The starting design was an 82-residue minibinder that laid its first helix and first strand against a teneurin TTR-like domain-containing protein from Strongyloidea nematodes.

Target sequence: MVSVIRGRVVWNGGASSESTSTVALPGVRVSDAANPLYGFTLTRLDGEFDLLVNGGRTVNLQFLRSPFQRIKRSVYVPPNEIVIVDPIRMARDELVLN

Starting binder: SELDFLIKFVEEILEDIKAGKYKDIIEILFPYQPSDELLKAIEKEVEKLKKKFEKEGLEMEILIDQKGKKIKLFFGPKKLFQ

Predicted starting complex, target first:
Amino acid sequence: MVSVIRGRVVWNGGASSESTSTVALPGVRVSDAANPLYGFTLTRLDGEFDLLVNGGRTVNLQFLRSPFQRIKRSVYVPPNEIVIVDPIRMARDELVLN
Amino acid sequence: SELDFLIKFVEEILEDIKAGKYKDIIEILFPYQPSDELLKAIEKEVEKLKKKFEKEGLEMEILIDQKGKKIKLFFGPKKLFQ
Repeated sequence: MVSVIRGRVVWNGGASSESTSTVALPGVRVSDAANPLYGFTLTRLDGEFDLLVNGGRTVNLQFLRSPFQRIKRSVYVPPNEIVIVDPIRMARDELVLN
Repeated sequence: SELDFLIKFVEEILEDIKAGKYKDIIEILFPYQPSDELLKAIEKEVEKLKKKFEKEGLEMEILIDQKGKKIKLFFGPKKLFQ
């Protein structure tokens, strides 16, 4: 039963940890961790994604883009439905910058 | 139906691209191996959508791997498919 998970991935844009900046993060691989041979997409230039999943169950989402820390989210997805998730905020260790 | 949901979703994305919301080629991998019947229906409906949106400057492609097990959908502004 095909369904869609829709969302957006963001980060602080390289600003200091004190900043509340929200910047779109493109090129994030979004996938169902339980189904690695099928189903992934990449976030678009505005950070948005639409992931087709096998619905009627809880989907364990995985968000991957080096050097960002991996994010995992569990989402219940009804069959034949678009589920919108809260924005995903990715973070990475502060780089040593001069 | 499952087919109707999928085609409505694809058409929605194409309308958003036509309206200028997305400027990249969008790639989506189908999440399971469809039955032969479903696959044929998807191919048929995709051809209808391609014809509908071609005059609007959009292009859509469907790629099926060698054994018909993985289906990728690509859609975006026609100029990006050159």

From the helix, the binder's F5 covered target V2, S3, V4, N80, E81 and I82, while its F9 rested against target V4, D50 and L52. On the strand, binder L29 paired backbones with target F40, and just beyond it binder P31 met target N35, L52 and V53. All structures and effects here were computed, and none was confirmed by experiment.

The first design changed F to H at position 5, L to A at 29 and Y to R at 32, and the predicted effect was negative. Of the broad target patch under binder F5, histidine kept only N80. Alanine lost the backbone pairing with target F40, while arginine hydrogen-bonded to target N54. Either loss could have outweighed that new bond.

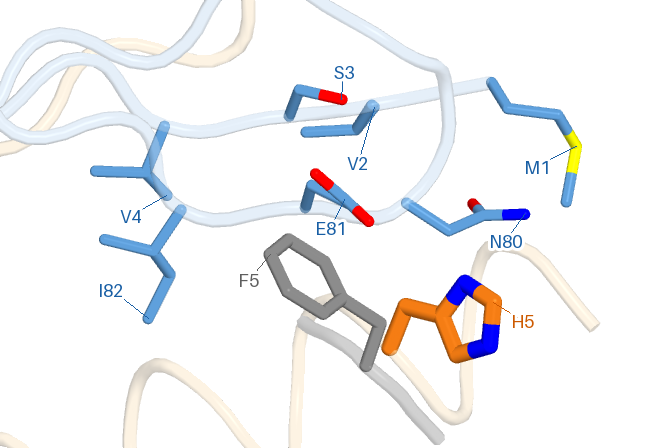
F to H at position 5 near target V2, V4, N80 and I82, with the old side chain gray, the new one orange and the target blue. Throughout, dashed lines are the polar contacts of just the one model drawn; the description keeps to bonds found in a majority of the models.

Changing only L to S at position 29 made the binder less likely to bind, by the model. Leucine had leaned against target Y38 and F40, whereas the small, polar serine only grazed them and the backbone pairing disappeared. Nonpolar cover seemed to have been given up with little in return.

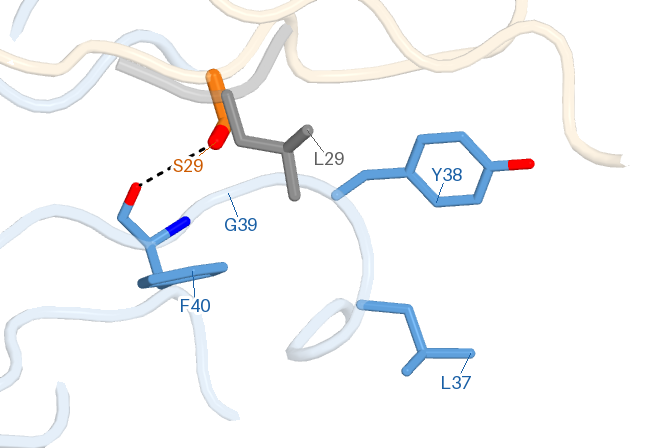
L to S at position 29, beside target Y38, G39 and F40.

Next, L to S at position 29 was combined with E to D at 2 and E to M at 27, for a positive predicted effect. The shorter acid on the binder's helix kept its contacts with target M1 and V2 and added a hydrogen bond to target N80. Methionine lay against target F40, and serine now hydrogen-bonded to that residue's backbone. The serine's value apparently depended on its company, though neither companion was tested alone. This became the parent sequence.

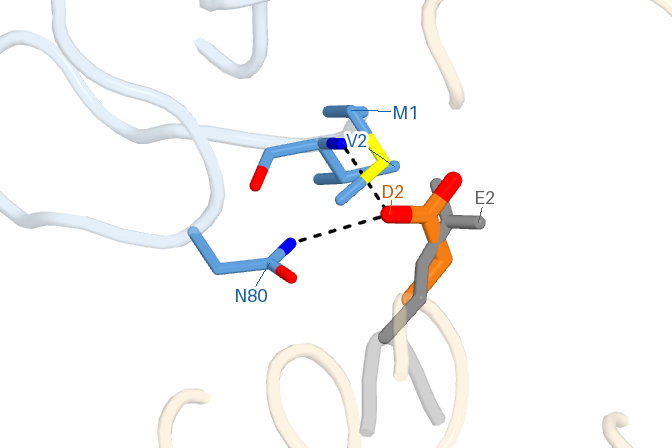
E to D at position 2, with target M1, V2 and N80.

A design with F to M at positions 5 and 9, I to R at 28 and F to V at 30 was far less likely to bind, by the model, which could not place it reliably. The replaced residues had covered target V2, V4 and L52. Removing aromatic rings and bringing a charge to that greasy surface plausibly undermined the fit.

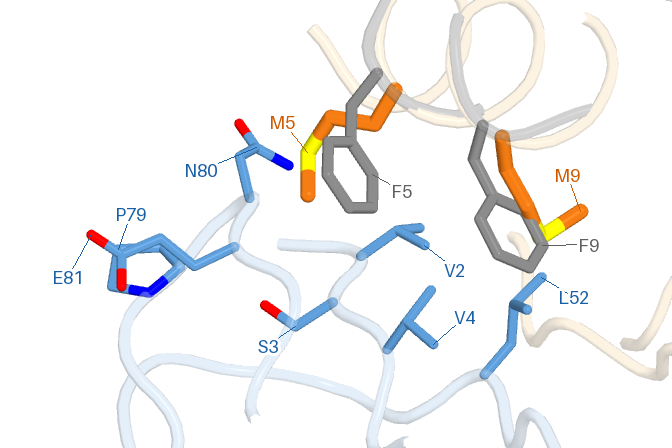
F to M at positions 5 and 9, overlaid on the earlier pose near target V2, V4 and L52.

With F to E at position 5, P to E at 31 and I to L at 64, the predicted effect was strongly negative. No trustworthy pose emerged. Binder I64 had made no steady target contact, so suspicion fell on the acids, which replaced nonpolar residues lying against target V2, V4, L52 and V53.

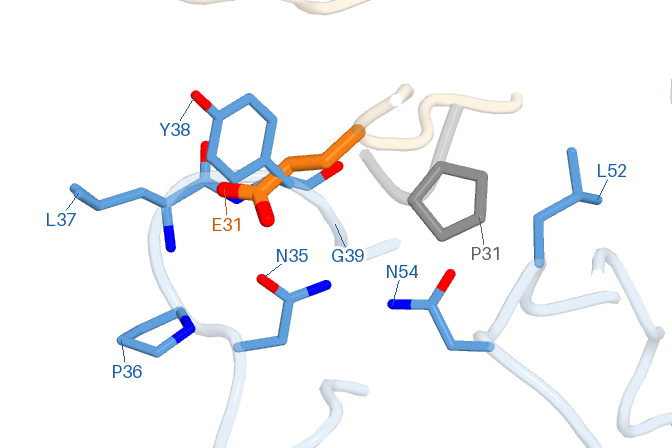
P to E at position 31, overlaid on the earlier pose near target N35, Y38, L52 and N54.

The single mutation I to V at position 28 had a positive predicted effect. Isoleucine had rested on target L52, and valine reached both L52 and D50. Valine keeps the branched shape that suits a strand while shedding one carbon, which may have let the binder settle more snugly. The mutation joined the parent sequence.

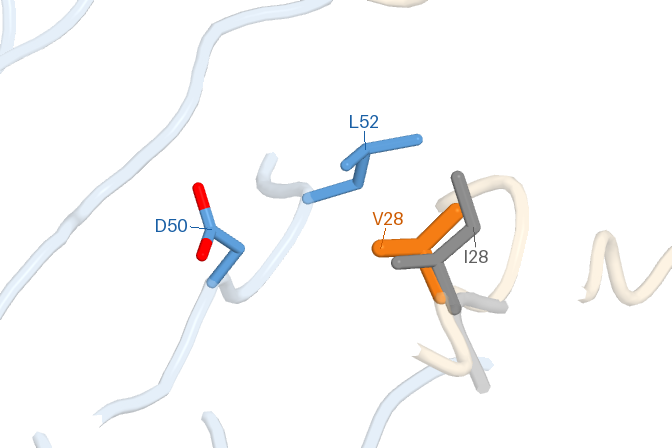
I to V at position 28, against target D50 and L52.

Changing S to D at position 1, S to I at 29 and P to E at 31 left the design much less likely to bind, by the model. Position 1 stayed peripheral, and isoleucine paired backbones with target F40. Glutamate hydrogen-bonded to target N35 but gave up proline's hold on target V2, L52, V53 and N54. It also sat near target D32, where repulsion between acids was a likely cost.

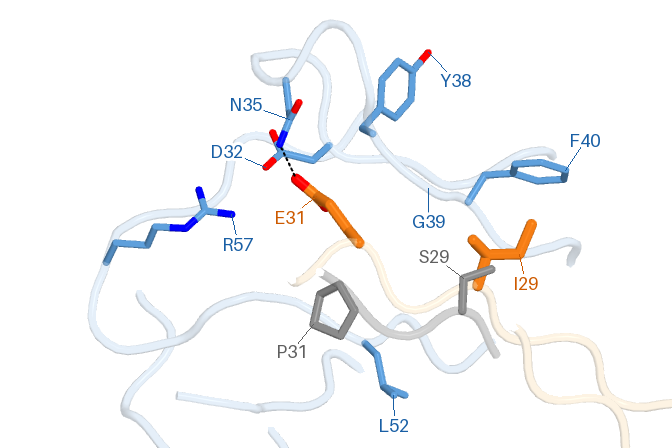
P to E at position 31 and S to I at 29, near target D32, N35, F40 and L52.

On its own, D to E at position 16 had an essentially neutral predicted effect. Aspartate had no steady target contact, and the longer glutamate only brushed target R6, apparently too little to matter. The parent sequence stayed as it was.

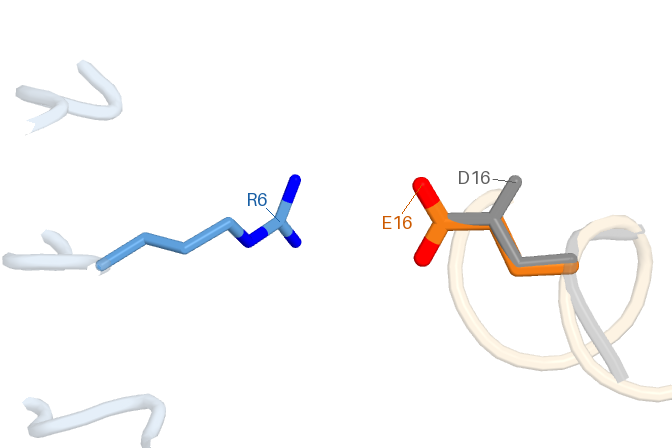
D to E at position 16, near target R6.

The predicted effect of F to L at position 9, E to Q at 12, M to V at 27 and Q to M at 33 was sharply negative. Glutamine at 12 gained a hydrogen bond to target R6, but leucine no longer reached target D50, valine lost the backbone bond to target T41, and methionine lost the bond to target Y38. Binder D24 also let go of target R44 and L45, suggesting a widely loosened interface.

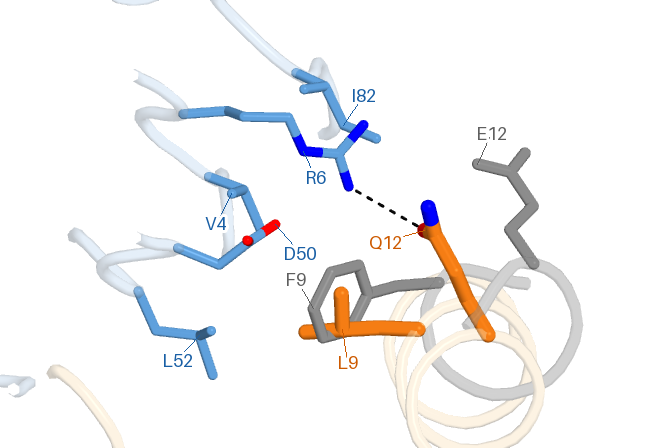
F to L at position 9 and E to Q at 12, with target V4, R6, D50 and L52.

Another design carried D to E at position 2, F to E at 5 and P to E at 31. By the model, it was far less likely to bind, and its placement was uncertain. Binder D2 had bonded to target N80, while F5 and P31 had covered largely nonpolar surface. Burying acids there would cost them their surrounding water, a plausible explanation.

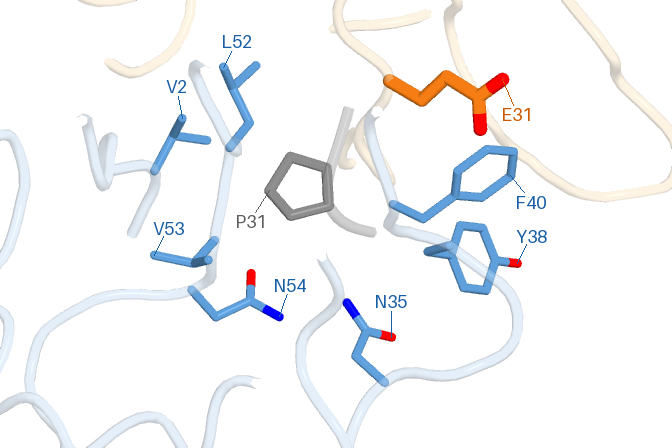
P to E at position 31, overlaid on the earlier pose near target V2, L52, V53 and N54.

F to L at position 9, V to F at 28 and P to R at 31 together had a large negative predicted effect. Leucine kept only target V4, and arginine moved to target Y38, abandoning the patch around L52. Phenylalanine still touched target D50 and L52, but its bulk may have lifted the strand, since binder M27 lost its backbone bond to target T41.

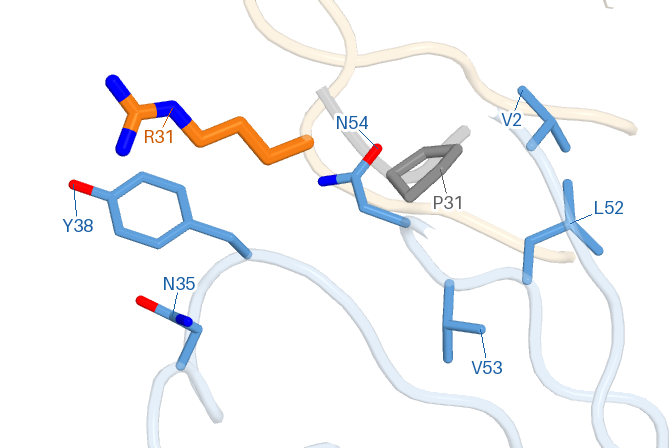
P to R at position 31, among target N35, Y38, L52 and V53.

The model rated a design with D to E at position 2, D to N at 24, S to L at 29 and P to E at 31 much less likely to bind. It found no dependable arrangement. In the parent sequence, binder D2, D24 and S29 had hydrogen-bonded to the backbones of target V2, L45 and F40, respectively. All those anchors changed alongside the proline, so blame could not be assigned.

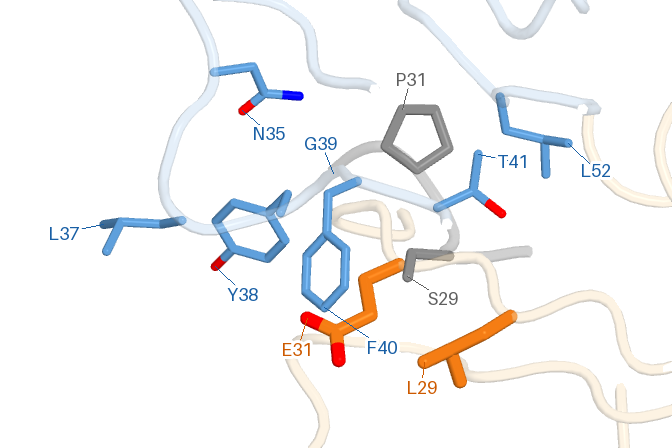
P to E at position 31 and S to L at 29, overlaid on the earlier pose near target Y38, F40 and L52.

For L to N at position 6, I to M at 25, M to Y at 27 and P to E at 31, the predicted effect was heavily negative, with no reliable complex to inspect. Binder L6 and I25 had only skimmed the target, while M27 had lain against target F40. Glutamate at 31 was again a suspect, though asparagine could also have unsettled the binder's helix.

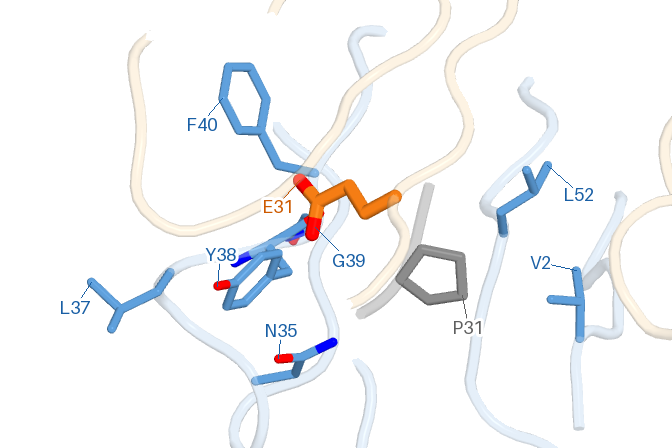
P to E at position 31, overlaid on the earlier pose near target N35, Y38, F40 and L52.

Combining E to I at position 12, D to E at 16 and 24, and P to A at 31 made the design more likely to bind, by the model. Alanine touched target L51 and paired backbones with target L52. Unlike proline, it has a backbone NH to donate, which may have helped. Binder E16 now formed a salt bridge with target R6, and binder K21 one with target E48. Isoleucine stayed marginal, and E24 kept aspartate's contacts with target R44 and L45. No mutation could claim the gain alone, and all four entered the parent sequence.

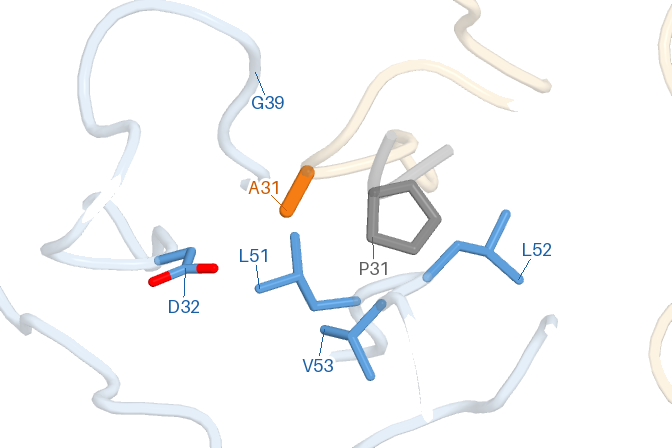
P to A at position 31 near target L51, L52 and V53, with the old binder overlaid on the new pose.

The predicted effect was negative for D to Y at position 2, I to T at 12 and E to K at 16. Tyrosine touched target M1 and N80 but lost aspartate's hydrogen bonds. Threonine bonded to target R6, while lysine exchanged the R6 salt bridge for one with target E48. That left a positive charge beside the arginine, probably an unfavorable trade.

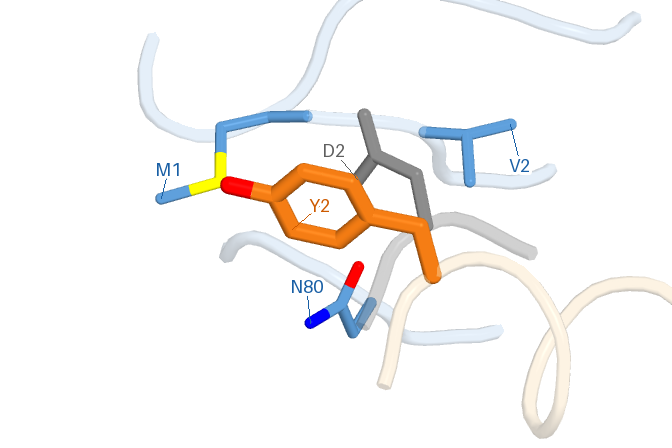
D to Y at position 2, with target M1, V2 and N80.

A design with F to Y at position 9, I to N at 13, Y to V at 32 and L to M at 73 was far less likely to bind, by the model. Tyrosine and asparagine gained hydrogen bonds to target D50 and R6, respectively, and position 73 remained marginal. However, binder positions 6, 9 and 32 all lost touch with target L52. The new polar bonds seemingly could not repay that lost cover.

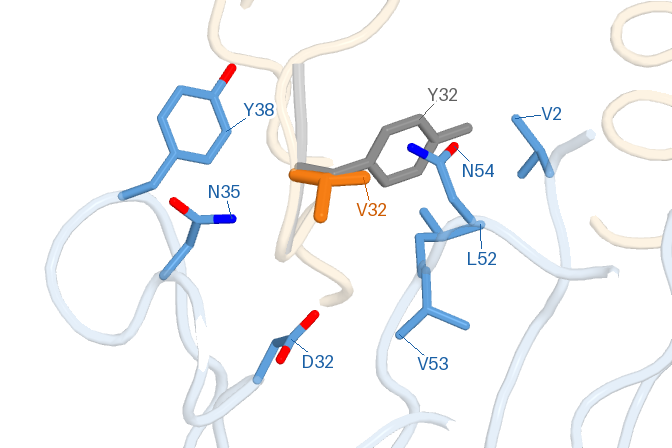
Y to V at position 32, near target L52, V53 and N54.

The best design overall was the one that introduced A31. It differed from the start by D2, I12, E16, E24, M27, V28, S29 and A31, had a confidently modelled interface, and was predicted to be far more likely to bind.

Final binder: SDLDFLIKFVEIILEEIKAGKYKEIIMVSFAYQPSDELLKAIEKEVEKLKKKFEKEGLEMEILIDQKGKKIKLFFGPKKLFQ

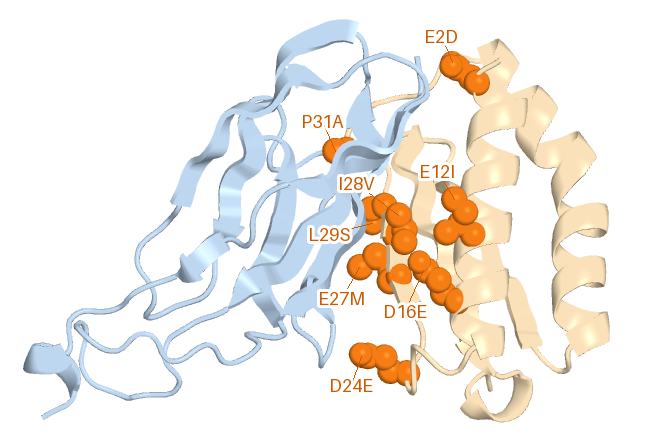
The final complex, with the target pale blue, the binder pale orange and the mutated side chains as orange spheres.

For this target, the predictions favored nonpolar cover over its V2, V4 and L52. That meant phenylalanines at binder positions 5 and 9 and a compact valine at 28, supported by L6, F30 and Y32. They also favored small residues at 29 and 31 that could bond to the backbones of target F40 and L52, although serine at 29 was a setback on its own. Around the rim, the preferred binder residues were a short acid at 2 for target N80, glutamate at 16 for target R6, lysine at 21 for target E48 and an acid at 24 beside target R44 and L45.

The predictions argued against replacing F5 or F9, enlarging position 28, or putting a charge at 31. Those mutations always came with others, so the warnings rest on recurring patterns. Extra hydrogen bonds did not rescue designs that gave up the nonpolar contacts.